The binder covers a mostly helical surface of a bacterial tetratricopeptide repeat protein, where a patch of proline, tryptophan and methionine lies among histidines and charged side chains. It is a 78-residue minibinder that meets this surface with its first and third helices. All structures and outcomes here come from computed predictions of the interface, not from measurements.

Target sequence: MSTDDKKQEAMELVSKAYQHHMRGEVDRAIELYSKSLELHRTPEAYTYRGWARSFQKDFDAAIADCHRAIDLDPEYGNPYNDIGAYYLELGQYEDTIPWLHMALKAKRYESYCYPHYNLGRVYEALDKLELALDHYRSAVLENPGYALAVKAVERVKEKLSVCSRG

Starting binder: MLSQSEQADVIGEFRQKMFNLYKEVKDDGADAEEIIQKIKDLLKEVLDMPEVSPSAKRAGQAYANRYISKVEEADRAR

Backbone model:
Amino acid sequence: MSTDDKKQEAMELVSKAYQHHMRGEVDRAIELYSKSLELHRTPEAYTYRGWARSFQKDFDAAIADCHRAIDLDPEYGNPYNDIGAYYLELGQYEDTIPWLHMALKAKRYESYCYPHYNLGRVYEALDKLELALDHYRSAVLENPGYALAVKAVERVKEKLSVCSRG
Amino acid sequence: MLSQSEQADVIGEFRQKMFNLYKEVKDDGADAEEIIQKIKDLLKEVLDMPEVSPSAKRAGQAYANRYISKVEEADRAR
């Protein structure tokens, strides 16, 4: 099998794995992502496998896959955002911050609304409401249709209003 | 204290230097023990920076731990 044939088959395996993942068939998705990576290593496939592993609450394995993606392409932003999101799920709020800022600086990343939203969540959890609002607003600026960020702006504005009355 | 953007730059530069050191072992046959010491020295530089937050230092430590492990793996594969 030629290198181009391996790359094409690996891309098809990622697509199949994603379909299984979206149907909740997480074990099958991980198996297919792993088969894809055996044929052709890509930052995207590592990131997707890490994401699937996070659905099984295997955050150590999920973070390890993100690092494998970063090794292949340090300018790919998705794995940095995902490491931050996994620390957020673990309740390690301050540890998310440097990873999310690395996502914001990644050149091969266009979804900056996500790291801004996640920074908002982190600062809200740390009760740093002004910083949280700044980041939620930045998420809305990056994607005005981001409903979670829009709702978060309203929620934090109300919290700030109650604190000032209080 | 550095801004969060500036701290991300520091940690990113640190990662890149460690990656390049690891490649010297993997691709160029450099001495693994000597390279591991260089990685530790780079980590110490970051850990000694008062203007970098504890969480950013922990991110730097995670990179150092990973690249030391990768250097050891590459050395064993020779």

Each trial mutates the parent sequence, meaning the best binder so far, and is compared with it.

## Trial 1: R66→A

What happens when R66→A shortens a helix 3 arginine that lies against target H67 and forms a salt bridge with target D71?

The mutation is predicted to impair binding and is dropped. No reliable bound structure emerges, so the cause is uncertain, and the salt bridge cannot be assumed essential.

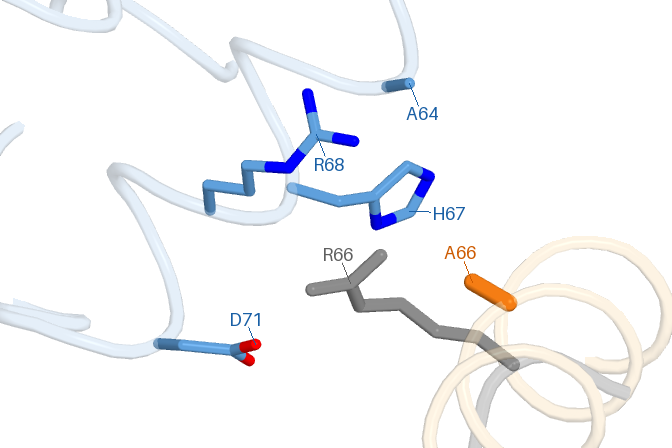
R66→A, with the old side chain in gray, the new one in orange, and target A64, H67, R68 and D71 in blue. Throughout, dashed lines are the polar contacts of just the one model drawn; the text follows the consensus of the predictions, so the two can differ.

## Trial 2: I11→T and Y67→F

Binder I11, in helix 1, touches target M102, while binder Y67, in helix 3, hydrogen-bonds to target D71. How do I11→T and Y67→F fare together?

The pair underperforms in silico and cannot be placed with confidence. Threonine offers less nonpolar surface and phenylalanine lacks the bonding hydroxyl, so either could be responsible.

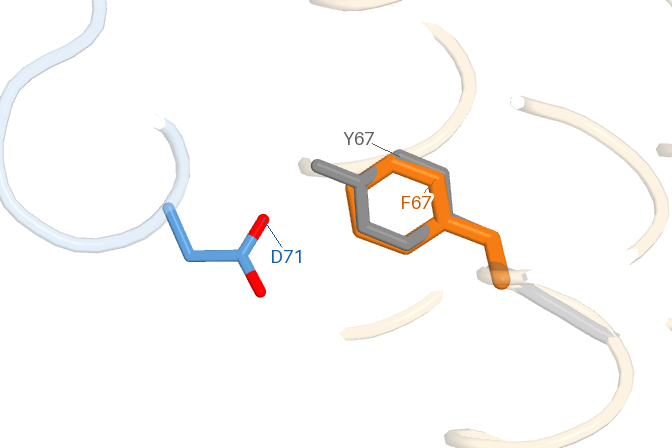
Y67→F near target D71, overlaid on the parent's pose.

## Trial 3: A8→Q

What does A8→Q do where helix 1 rests against target H101 and M102?

It is predicted to destabilize the complex greatly. There is no dependable model to inspect, but glutamine is probably too large and polar for the space alanine occupies.

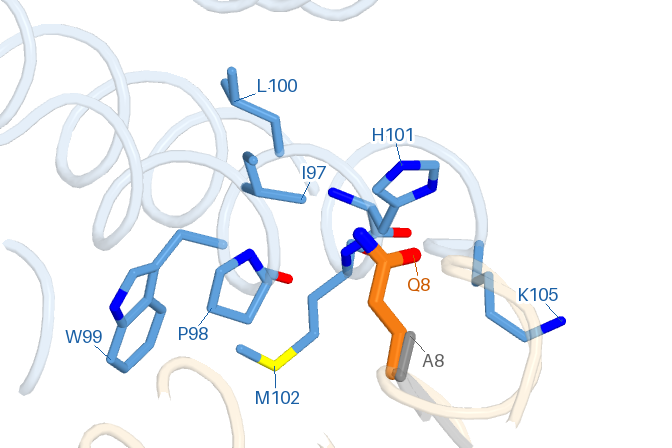
A8→Q overlaid on the parent's pose, near target P98, H101, M102 and K105.

## Trial 4: K44→Q and S55→A

Binder K44, in helix 2, has no lasting target contact. Binder S55, in helix 3, touches target E94 and P98 and hydrogen-bonds to the E94 backbone. What follows from K44→Q with S55→A?

The predicted effect is strongly positive, and this variant becomes the parent sequence. Q44 also makes no lasting contact, while A55 keeps only target P98. A methyl group may suit the proline ring better than a hydroxyl, and alanine favors helices, but neither mutation is tested alone.

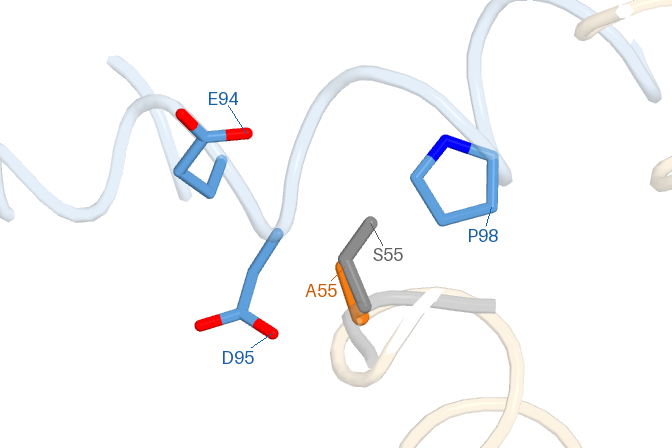
S55→A beside target E94, D95 and P98.

## Trial 5: F19→L and Y63→W

Binder F19, in helix 1, grazes target D71, and binder Y63, in helix 3, lies against target H67, W99 and M102. What comes of F19→L with Y63→W?

The combination is computed to be highly unfavorable. L19 still grazes D71, while W63 keeps H67 and W99 but trades M102 for target I70. Elsewhere, binder D9 gains packing against target K105, and binder Y67 loses its packing against D71. The larger ring may disturb the seating of helix 3, though L19 could contribute.

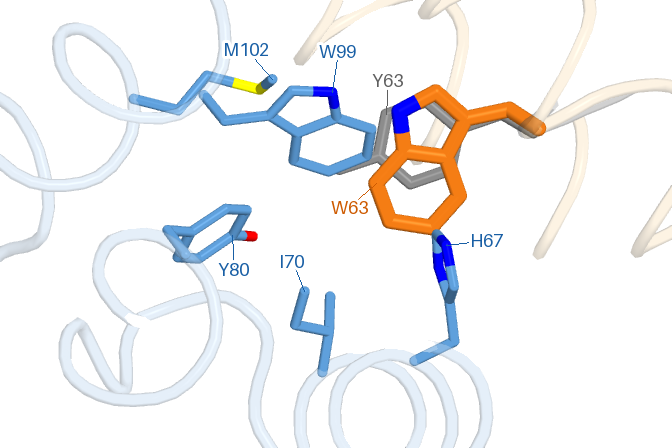
Y63→W among target H67, I70, Y80, W99 and M102.

## Trial 6: A55→M and R58→L

On helix 3, A55 touches target P98 and R58 forms a salt bridge with target D95. How does the binder respond to A55→M with R58→L?

It underperforms badly in silico, with no trustworthy bound arrangement. Methionine may crowd the proline, and leucine cannot pair with the aspartate, but these effects cannot be separated.

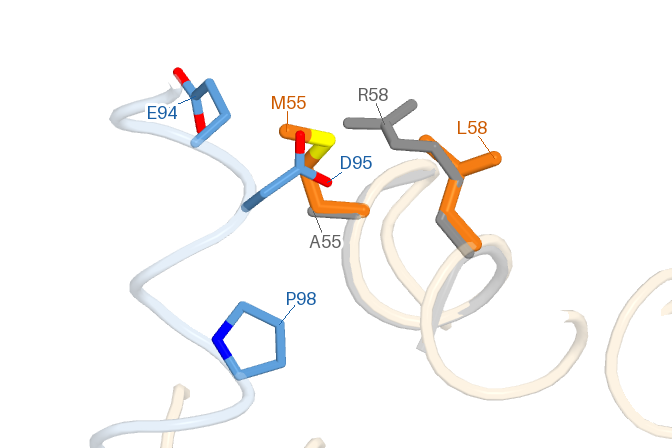
A55→M and R58→L overlaid on the parent's pose, near target E94, D95 and P98.

## Trial 7: A8→S

What if A8→S adds a hydroxyl to the alanine facing target H101 and M102?

This is predicted to impair binding severely. S8 retains H101 but loses M102, and binder R66 now sits near the like charge of target R68. Since serine is small, the result suggests that polarity itself is unwelcome here.

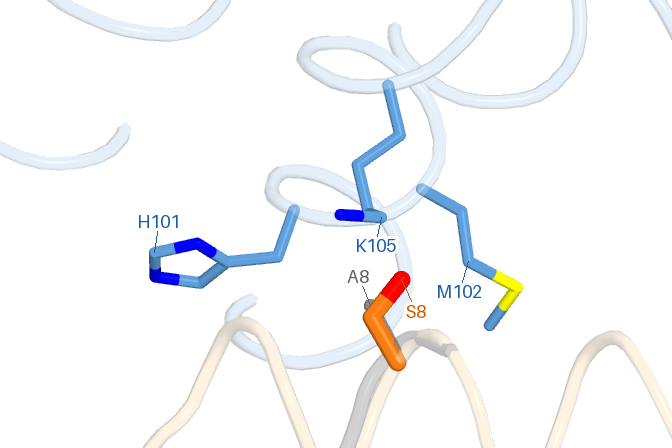
A8→S beside target H101, M102 and K105.

## Trial 8: R66→S

How does R66→S compare with the arginine that touches target H67 and pairs with target D71?

The predicted effect is about neutral, and the parent sequence stays. S66 only brushes H67, while binder K70 gains packing against D71, perhaps compensating. The salt bridge from position 66 thus looks dispensable here. The contacts do not explain why alanine fares worse, although that trial uses a different parent sequence.

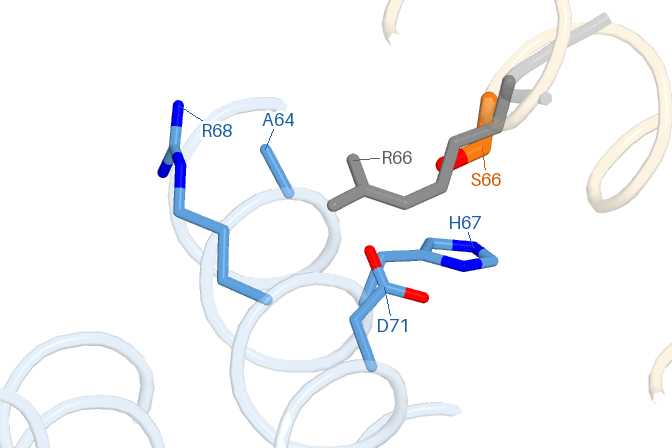
R66→S beside target A64, H67, R68 and D71.

## Trial 9: I11→H

What is the effect of I11→H, at the helix 1 isoleucine touching target M102?

It is computed to be very unfavorable, and the binder's placement becomes uncertain. A flat, polar ring is probably a poor substitute for a branched hydrocarbon next to methionine.

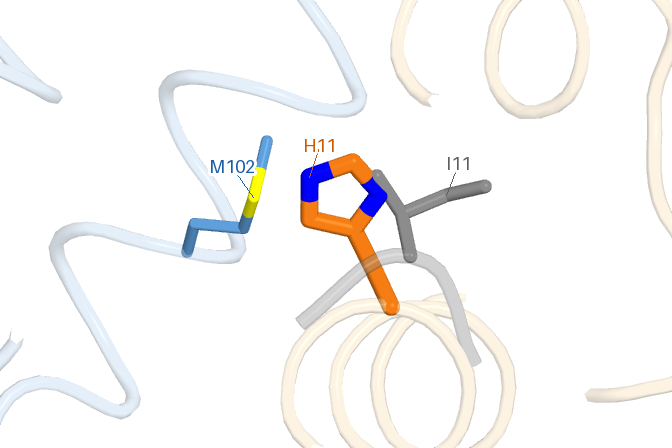
I11→H beside target M102.

## Trial 10: S5→K

Early in helix 1, S5 hydrogen-bonds to target K105. Where does S5→K lead?

The mutation is predicted to destabilize the complex markedly. K5 makes no persistent contact with the target. Lysine cannot accept the hydrogen bond, and its positive charge may repel K105.

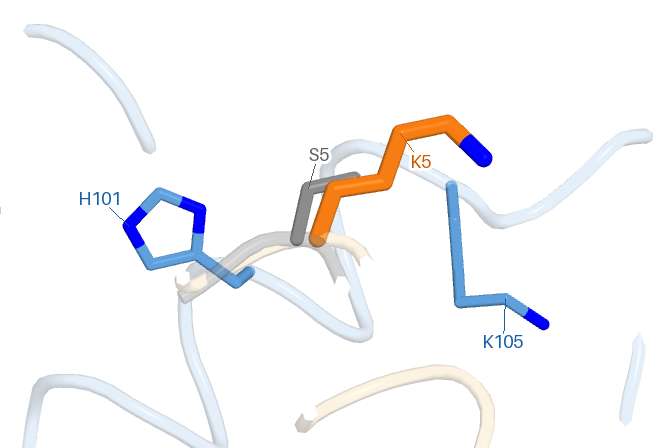
S5→K near target H101 and K105.

## Trial 11: R66→Y

What happens when R66→Y puts an aromatic ring in place of the arginine contacting target H67 and D71?

The variant outperforms the parent sequence in silico and replaces it. Y66 lies against target H67, R68 and D71, and binder D9 gains packing against target K105. A broad, neutral ring plausibly covers this mixed-charge patch in a way alanine and serine cannot, without bringing a positive charge near R68.

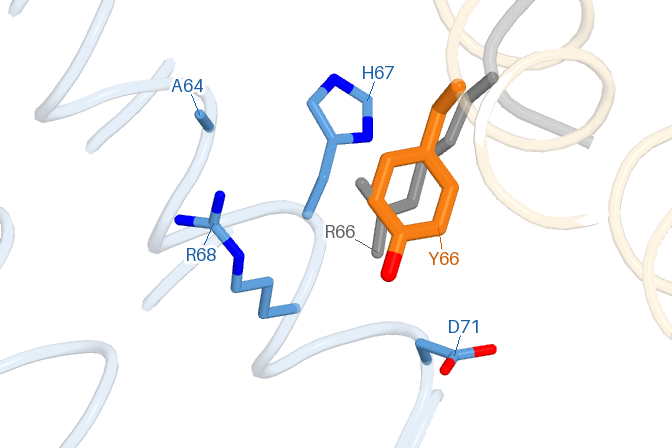
R66→Y beside target A64, H67, R68 and D71.

## Trial 12: R58→Y and A62→V

In helix 3, R58 pairs with target D95, and A62 lightly touches target H67 and W99. What do R58→Y and A62→V do together?

Their predicted effect is strongly negative, and no convincing complex is modelled. The lost charge pair may matter, as may the bulk of valine, which also suits helices less well than alanine.

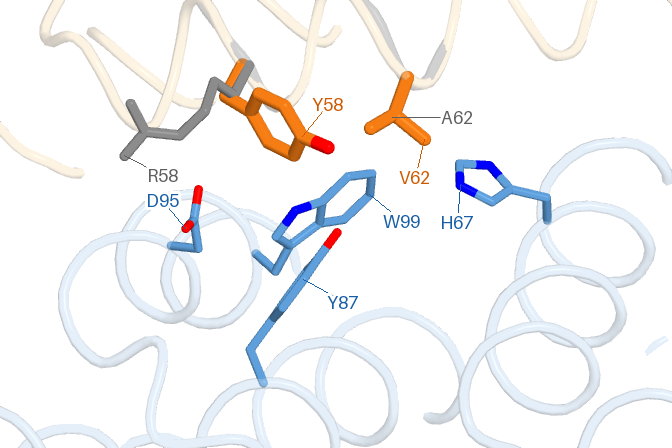
R58→Y and A62→V overlaid on the parent's pose, near target H67, Y87, D95 and W99.

## Trial 13: A55→Q and Y67→E

Binder A55 rests on target P98, while binder Y67 both touches and hydrogen-bonds to target D71. How does A55→Q with Y67→E turn out?

The pair is predicted to impair binding greatly, leaving the binding geometry unresolved. Glutamate could repel D71, and glutamine may fit poorly beside P98; either would account for the result.

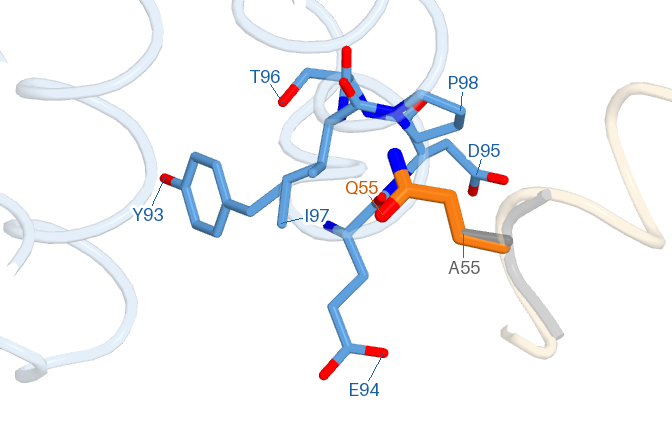
A55→Q overlaid on the parent's pose, near target E94, D95, I97 and P98.

## Trial 14: R15→P and R58→E

Binder R15, in helix 1, touches P74 in a target loop, and binder R58 pairs with target D95. What results from R15→P with R58→E?

The variant underperforms by a wide margin in silico. The binder sits differently on the target, and neither new residue holds a steady contact. Proline may disrupt helix 1, while glutamate may be repelled by D95.

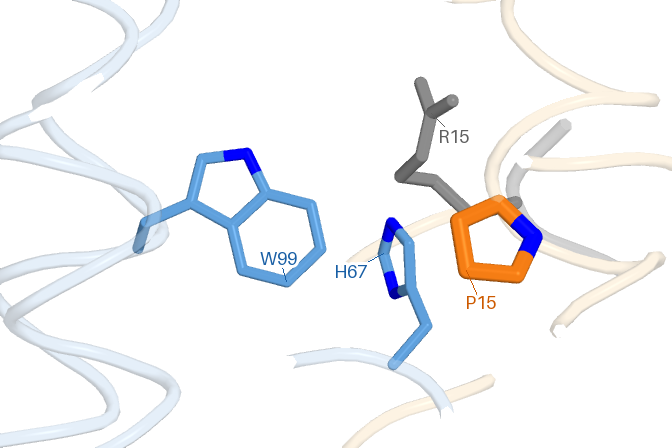
R15→P with target H67 and W99, the parent binder overlaid on the new pose.

## Trial 15: I11→E

How does the binder fare with I11→E, which swaps the isoleucine against target M102 for an acidic residue?

The mutation is computed to be highly unfavorable and yields no credible bound model. As with threonine and histidine, the likely problem is a polar group where the methionine favors a nonpolar partner.

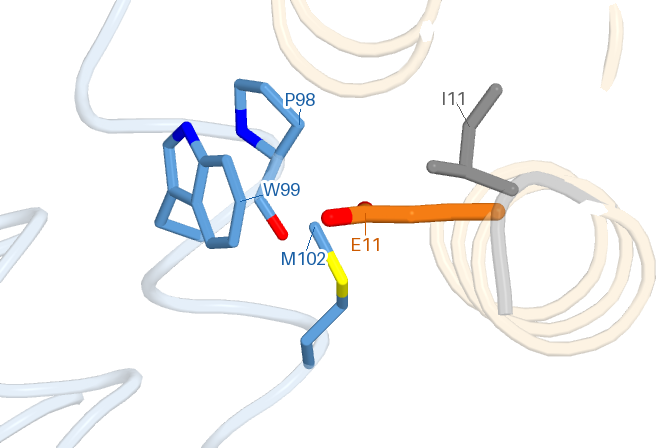
I11→E overlaid on the parent's pose, near target P98, W99 and M102.

## What the predictions favor

The best variant of the series comes from trial 11. It carries K44→Q, S55→A and R66→Y, far outperforms the start in silico, and has a confidently predicted interface.

Final binder: MLSQSEQADVIGEFRQKMFNLYKEVKDDGADAEEIIQKIKDLLQEVLDMPEVSPAAKRAGQAYANYYISKVEEADRAR

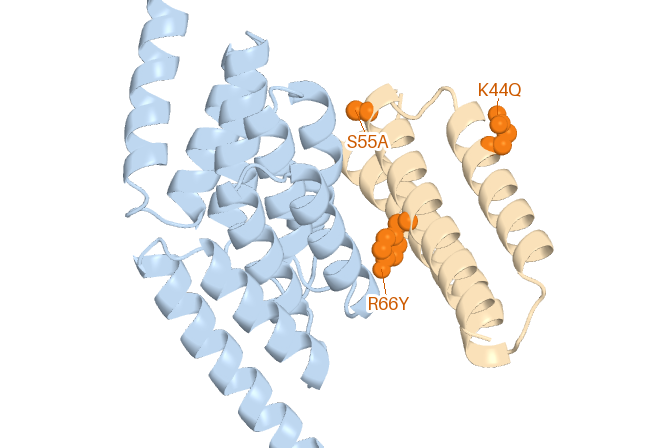
The final complex, with the target in pale blue, the binder in pale orange, and side chains that differ from the start as orange spheres.

At the center, the predictions favor close nonpolar packing. Binder A8 meets target H101 and M102, and binder I11 also meets M102. On helix 3, A55, A59 and Y63 together cover target P98, W99, M102 and H67. Alanine is preferred at position 8 and a hydrophobic side chain at 11. Alanine at 55 and tyrosine at 63 also look suitable, though that evidence comes from paired mutations.

Around this center, the predictions favor matched polar partners: binder S5 and D9 for target K105, binder R58 for target D95, and binder Y67 for target D71. At binder position 66, tyrosine spread over target H67, R68 and D71 is preferred to arginine and its salt bridge.

The clearest things to avoid in the binder are polar or charged side chains at 8 and 11, and lysine at 5. Less directly, the paired trials argue against long side chains at 55, added bulk at 62 or 63, proline within helix 1, loss of the positive charge at 58, and acidic residues facing target D71 or D95.